# Changing a minibinder against [ribosomal protein bS18]-alanine N-acetyltransferase

The binder covers a patch of β-strands on its target, [ribosomal protein bS18]-alanine N-acetyltransferase from Carnobacteriaceae, along with neighboring loops and one side of a helix. The strands mix hydrophobic and polar side chains, the helix is acidic, and the loops offer leucine, tyrosine and basic residues. The binder is an 81-residue helical protein that meets this surface mainly through helices 3 and 4.

Target sequence: MIRQANIEDALFLYQIAQETGLSWSQKDFEDDLQLNRTIYFVSKEGFIGCQYILNEAEITNIAVSTKYQGKGHAKALWQMMHSFFSEKHIDTCFLEVRESNESARRFYEKIGFRLMSTRKKYYKNPVEHAMIYRWKKDE

Starting binder sequence: QYAYLLRRVTDPAAREDLKEMYRLYQEVSKSLSPEALEEVEDAYDYALDQFEKRYGDPNAGISLSSFYFFLRVLRKLAAEQ

Backbone model:
Amino acid sequence: MIRQANIEDALFLYQIAQETGLSWSQKDFEDDLQLNRTIYFVSKEGFIGCQYILNEAEITNIAVSTKYQGKGHAKALWQMMHSFFSEKHIDTCFLEVRESNESARRFYEKIGFRLMSTRKKYYKNPVEHAMIYRWKKDE
Amino acid sequence: QYAYLLRRVTDPAAREDLKEMYRLYQEVSKSLSPEALEEVEDAYDYALDQFEKRYGDPNAGISLSSFYFFLRVLRKLAAEQ
Repeated sequence: MIRQANIEDALFLYQIAQETGLSWSQKDFEDDLQLNRTIYFVSKEGFIGCQYILNEAEITNIAVSTKYQGKGHAKALWQMMHSFFSEKHIDTCFLEVRESNESARRFYEKIGFRLMSTRKKYYKNPVEHAMIYRWKKDE
Repeated sequence: QYAYLLRRVTDPAAREDLKEMYRLYQEVSKSLSPEALEEVEDAYDYALDQFEKRYGDPNAGISLSSFYFFLRVLRKLAAEQ
């Protein structure tokens, strides 16, 4: 069951993030969970979070525990976020993903994100380009 | 806080991004409604704080994605002026 996360979920988000190679610390999640302009949705399988300003959003983190991957959980998390976007009148969302993460890129394209640009050498350990994707309402 | 950060940040690309963010913030703020301005001012303060944390601790895990997200929002608002 997907629900809105709160600060008490930070350790759980961090544990999933470690599994999936995200570099955020537990404190980073605690700080982000307390911002007025952020929202996180969480289940036992994974989570999705974003920041938003006016009608714009940026996905900060999306992760599904490796045990549950490939079973539609990421799509379910996105659908919850998409419903929140409708409630808040958000019509544009961006995300970044490692160039090498082909499965995530295929997933984002399938759910309606489109490749917009590349940010060279954005990621570290290892150094890698970021692929910048955009979702726009009614496109 | 802006002047302080500009003196400390030595990476030329980061310095130019910080300058652009500040310039656009000043430009855009002049024409926003009170409600929109409140959101933009809060985002500005957060973006500067993240920039300061990133350059104050080179081992920090915090990315500048929030800063670049805000810069993108400012660019869009400025283009709509």

All structures and outcomes here come from computation, not experiment. Each round makes changes to the parent, meaning the best binder so far.

## Round 1: I62T/F69Y

Adding I62T/F69Y to the binder should make binding much weaker. In the parent, loop residue I62 only grazes the target's D28, while F69 on helix 4 nestles among target residues Q51, Y52, I53, E56, A57 and E58. The variant cannot be placed reliably on the target. Tyrosine's hydroxyl may not fit so enclosed a site, although I62T could also contribute.

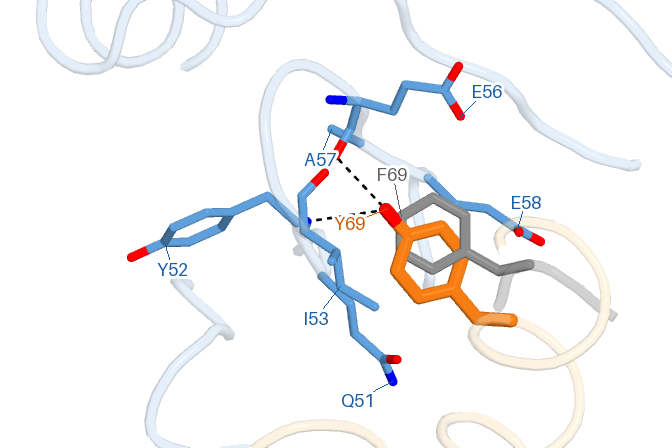
F69Y beside target residues Q51, I53 and E58, with the old side chain gray, the new one orange and the target's residues blue. Each close-up shows one of several predicted models, with close polar atoms joined by dashes; the description keeps to bonds found in a majority of the models.

## Round 2: F69Y/V73T

The binder receives F69Y/V73T, and the predicted outcome is a steep decline. V73, a helical turn beyond F69, normally rests against the target's I53 and E56. Both changes introduce a hydroxyl into a hydrophobic contact, where it is costly without a hydrogen-bond partner. No dependable complex emerges.

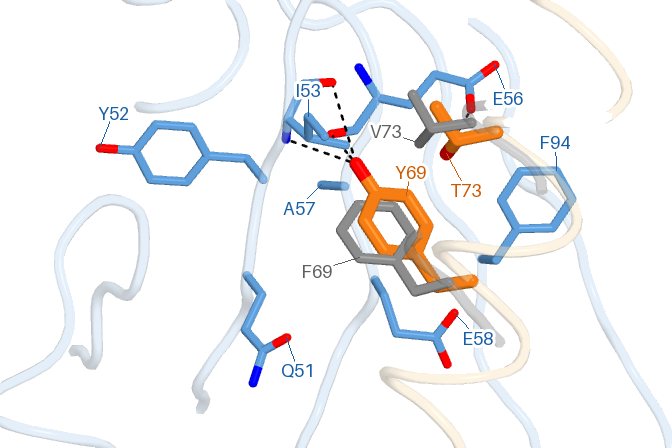
F69Y/V73T with target residues including I53, E56, E58 and F94.

## Round 3: E39F/S63Y/F69K

Binding after E39F/S63Y/F69K is expected to be far weaker. The parent's E39, on helix 3, hydrogen-bonds to the backbone of the target's L54, which a phenylalanine side chain cannot do. S63 is a loop residue just within reach of the target's Y122. Lysine at 69 might seem suited to the nearby target glutamates, but it gives up the ring's broad surface. The model finds no convincing placement.

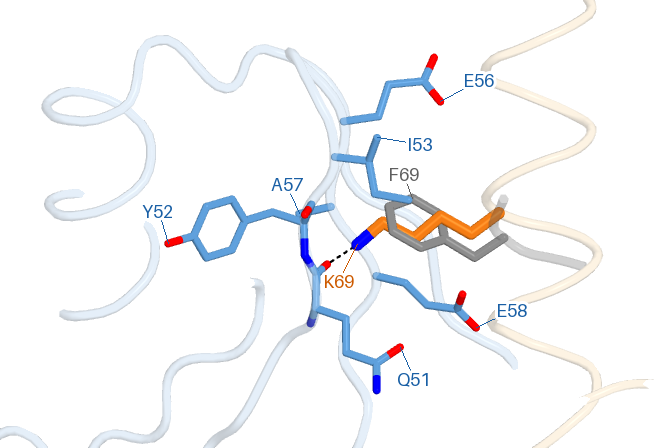
F69K among target residues including I53, E56 and E58.

## Round 4: A36W/D42T/S66H

A36W/D42T/S66H makes the binder a much poorer predicted partner for the target. On helix 3, W36 lies more fully against the target's L54 than alanine does, while T42 loses a marginal contact with the target's R37, which pairs with the binder's E39. On helix 4, H66 keeps serine's hydrogen bond to the target's Q51 and adds packing. These contacts do not explain the decline.

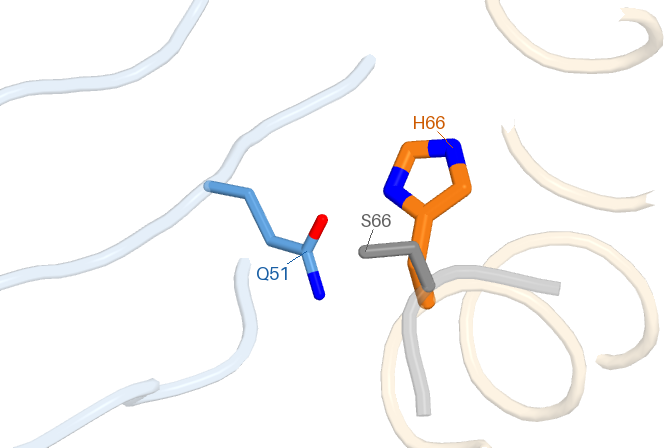
S66H next to the target's Q51.

## Round 5: A43H/R72K/K76V

Relative to the parent, A43H/R72K/K76V probably binds far worse. Histidine may crowd the spot where A43 of helix 3 meets the target's I53. On helix 4, lysine retains the charge that R72 offers the target's E58, but valine cannot reproduce the salt bridge from K76 to the target's E56. With no trustworthy complex, these effects cannot be separated.

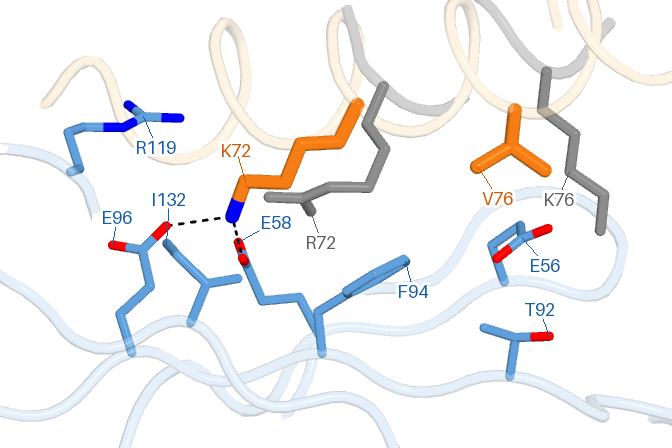
R72K/K76V with target residues including E56, E58, F94 and R119.

## Round 6: V40F/A43D/F69V

Introducing V40F/A43D/F69V should weaken binding greatly. V40 on helix 3 only skims the target's L54. Aspartate at 43 would put a charge against the target's hydrophobic I53, and valine at 69 would leave much of the ring's space empty. Either could explain why the binder finds no settled position.

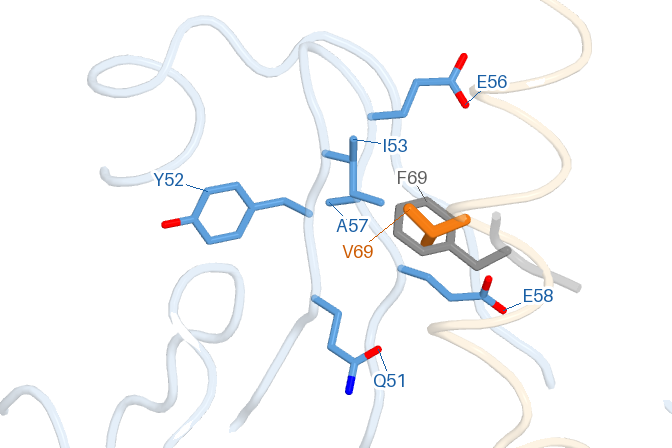
F69V with target residues including Q51, I53 and E58.

## Round 7: I62M/R72L

The changes are I62M/R72L, and predicted binding stays about level. M62 reaches the target's W24 and D28. L72 gives up the salt bridge to E58, but keeps contact with F94, adds M116 and removes a positive charge from beside R119, all on the target. Gains and losses may cancel, and the bridge appears dispensable in this combination. The starting binder remains the parent.

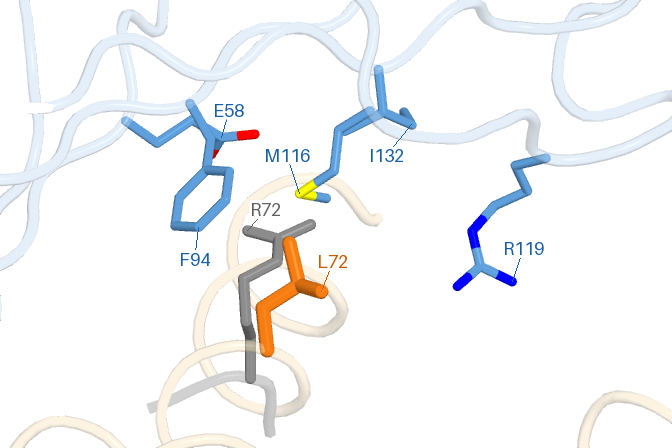
R72L with target residues including E58, F94, M116 and R119.

## Round 8: E39Q/Y46R

Binding after E39Q/Y46R is predicted to be stronger. Q39 preserves the hydrogen bond to the target's L54 backbone and also leans against its R37. The parent's Y46, on helix 3, simply lies against the target's L35. Arginine keeps that contact, forms a salt bridge with the target's D32 and hydrogen-bonds to its T38 and Q51. A long nonpolar stem with a charged tip seems well matched to this mixed site, though the gain belongs to both changes together.

Elsewhere, the binder's K53 pairs with the target's D28 and its L64 backbone bonds to the target's Y122, while the bridge from binder R72 to target E58 lapses. This variant becomes the parent.

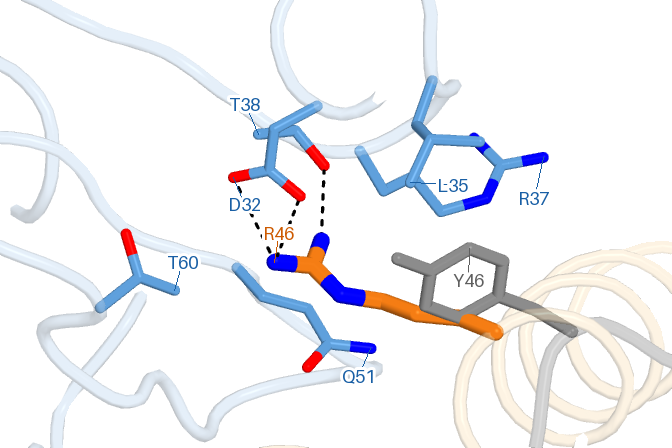
Y46R among target residues including D32, L35, T38 and Q51.

## Round 9: G61P/R72V/V73Y

With G61P/R72V/V73Y, the binder is expected to hold the target far less well. G61 makes a backbone hydrogen bond to the target's S23, and proline would stiffen this loop and remove a backbone NH. Valine at 72 may fall short of the target's F94, while tyrosine at 73 may crowd its I53. The binding arrangement is too uncertain to test these ideas.

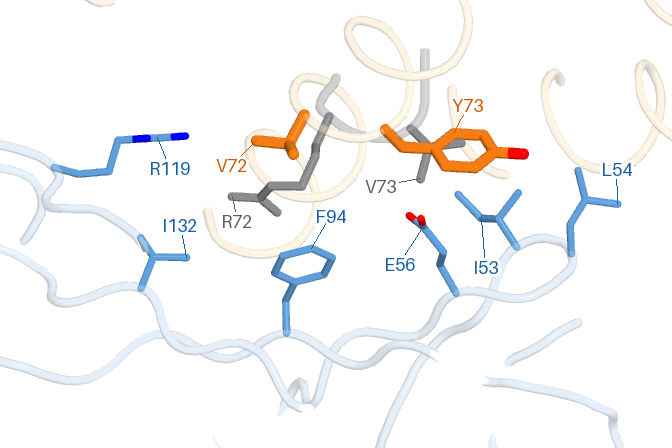
R72V/V73Y with target residues including I53, L54 and F94.

## Round 10: R8K/S65I

Compared with the parent, R8K/S65I probably binds about the same. Position 8, on helix 1, makes no lasting target contact in either form. At the start of helix 4, I65 trades serine's hydrogen bond to the target's E58 for packing against E58 and T60, and the binder's R72 regains its bridge to E58. The backbone bond from position 65 to the target's Y122 survives, which may explain the tolerance. The parent is retained.

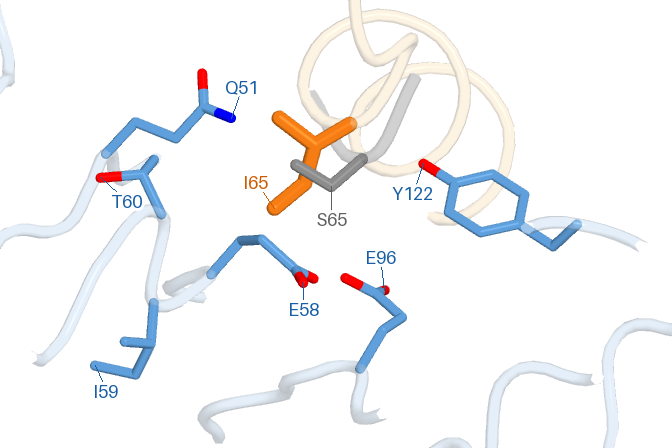
S65I with target residues including E58, T60 and Y122.

## Round 11: S63L/R72I

Making S63L/R72I should leave binding much weaker. The parent's S63 brushes the target's E96 and Y122, and R72 lies against its F94, but neither replacement stays in contact. The binder shifts, and its R46 loses the bonds to the target's D32, T38 and Q51. Given the neutral result with leucine at 72, either isoleucine's branching near the backbone or the added bulk at 63 may be responsible.

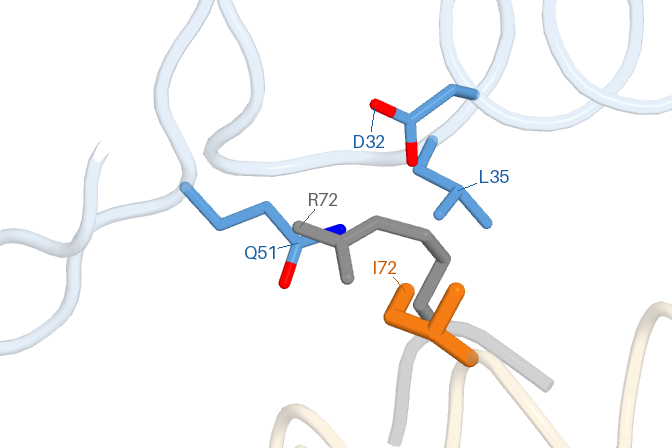
R72I with the old binder laid onto the new pose, showing target residues D32, L35 and Q51.

## Round 12: Q39W/S63N/F69Y

The binder takes on Q39W/S63N/F69Y, and the modelled result is a sharp drop. Tryptophan puts a bulky ring where glutamine bonds to the target's L54 backbone, and asparagine enlarges position 63 near the target's Y122. No reliable complex forms, as in the earlier variants with F69Y. This deepens suspicion of the hydroxyl without isolating its effect.

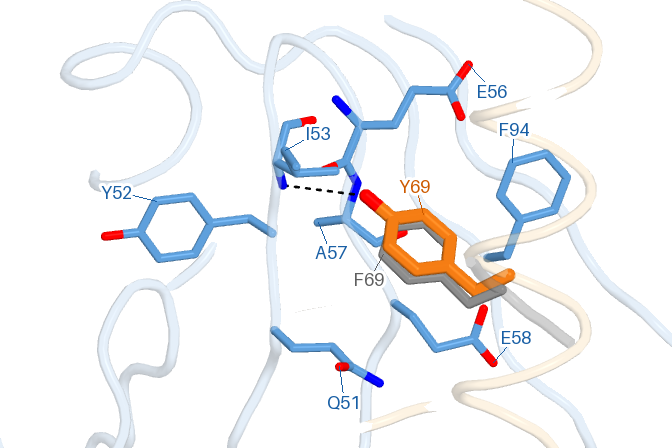
F69Y with target residues including Q51, I53, E58 and F94.

## Round 13: L64F/V73H

Binding after L64F/V73H is computed to be far weaker. F64 still touches the target's Y122, but the loop's backbone hydrogen bond to it disappears. H73 keeps valine's contact with the target's I53, reaches L54 and hydrogen-bonds to E56. The lost loop bond, or the cost of burying a polar ring, may outweigh these additions.

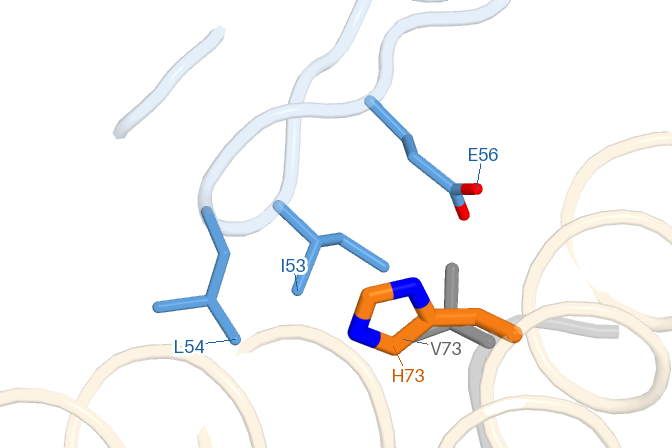
V73H beside target residues I53, L54 and E56.

## Round 14: D42E/S63A/Y68F

D42E/S63A/Y68F makes the binder a better predicted partner for the target. E42, one carbon longer than aspartate, maintains the parent's salt bridge to the target's R37 and adds a hydrogen bond to its N36. A63 settles against the target's Y122. F68, on helix 4, retains tyrosine's packing with the target's R119 and Y122, so the hydroxyl seems unnecessary.

Some contacts fade, including the hydrogen bond from binder R46 to target Q51. Longer reach at 42 and a less polar surface around Y122 plausibly compensate. All three changes pass into the new parent.

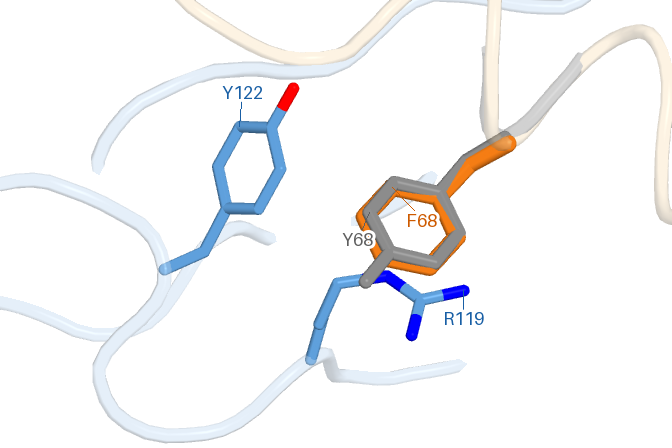
Y68F against target residues R119 and Y122.

## Round 15: F69W/F70Y/K76P

Against this parent, F69W/F70Y/K76P probably binds far worse. Tryptophan may overfill the space around F69, and tyrosine adds polarity where F70 grazes the target's I53. Proline removes the salt bridge from K76 to the target's E56 and is likely to distort helix 4. The model gives no credible placement.

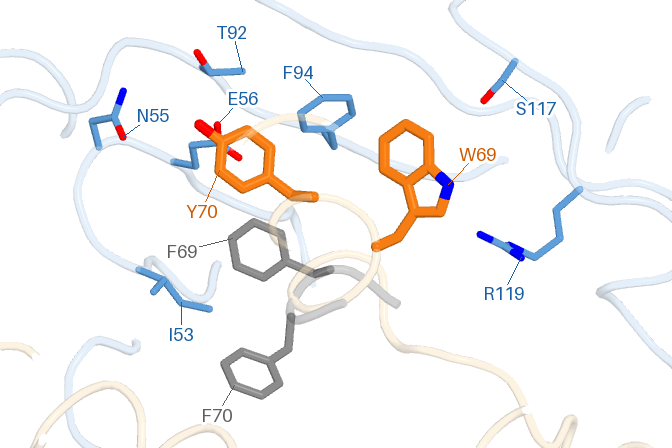
F69W/F70Y with the variant laid onto the earlier design's pose, showing target residues including I53, E56 and F94.

## Round 16: Q39Y/R46Y/F68D

Adding Q39Y/R46Y/F68D should weaken binding considerably. Y39 loses the hydrogen bond to the target's L54 backbone. Y46 still touches the target's L35, but exchanges the D32 salt bridge for a hydrogen bond and no longer reaches T38 or Q51. The binder's E42 also loses its bridge to the target's R37. D68 pairs with the target's R119, yet abandons Y122. The new charge pair apparently cannot offset these losses.

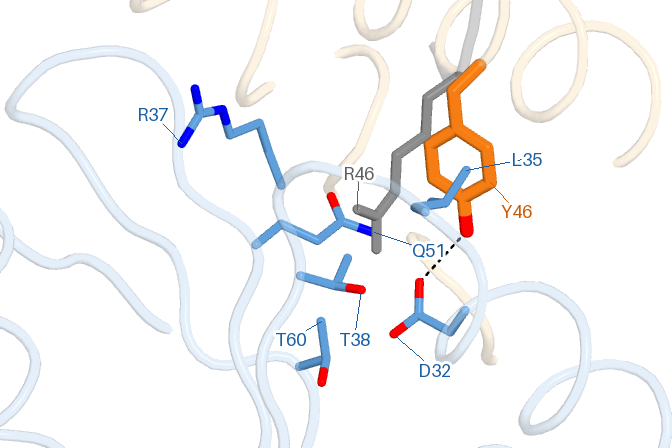
R46Y with target residues including D32, L35, T38 and Q51.

## Round 17: A63I/L64M/L77Y

The changes are A63I/L64M/L77Y, and the predicted outcome is a decline. I63 touches the target's Y123 as well as Y122, but M64 loses the backbone hydrogen bond to Y122. On helix 4, Y77 meets the target's L54 as leucine does, while the binder's V73 slips from the target's I53 toward E56. The larger side chains may be nudging their neighbors out of place. The parent stands.

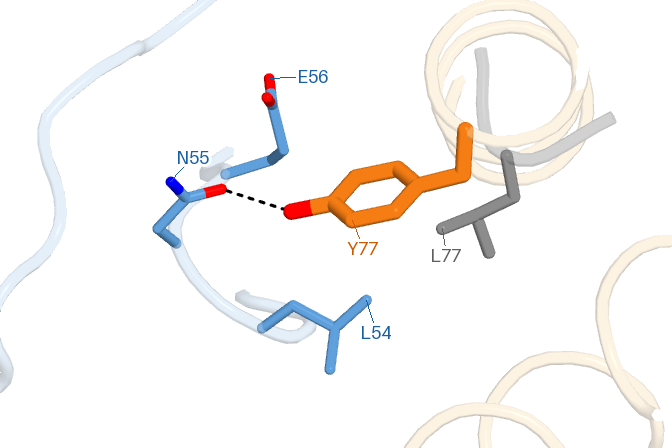
L77Y beside target residues L54, N55 and E56.

## The resulting binder

The best design is the round 14 variant, which carries E39Q/D42E/Y46R/S63A/Y68F. It is predicted to bind far better than the starting binder, and its interface is modelled with confidence.

Final binder sequence: QYAYLLRRVTDPAAREDLKEMYRLYQEVSKSLSPEALEQVEEAYDRALDQFEKRYGDPNAGIALSSFFFFLRVLRKLAAEQ

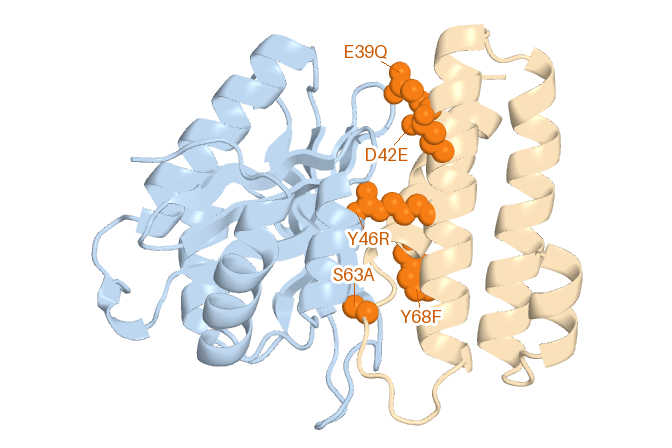
The whole final complex, with the target pale blue, the binder pale orange and the side chains that differ from the start as orange spheres.

## What this target wants from a binder

The predictions favor a closely fitted hydrophobic center. The binder's A43, F69 and V73 gather around the target's I53, and its L77 covers the target's L54. Every variant that replaces 43, 69 or 73 fares much worse, though always with other changes present.

Around this center, they favor long polar side chains. Binder Q39 bonds to the target's L54 backbone, E42 to its N36 and R37, and R46 to its D32 and T38. Binder K53 pairs with the target's D28 and D31, and K76 with its E56, while the small S66 bonds to its Q51.

Near the target's Y122, the favored arrangement is alanine at binder position 63, phenylalanine at 68, and backbone hydrogen bonds from 64 and 65. The side chain at 65 appears more forgiving, and either arginine or leucine at 72 can cover the target's F94.

The predictions discourage aromatic rings at 39, bulk at 63, changes that cost the backbone bond at 64, proline in the binding loop or helix 4, and polar or ill-fitting groups in the center. Extra contacts do not assure tighter predicted binding, particularly when they come at the expense of existing ones.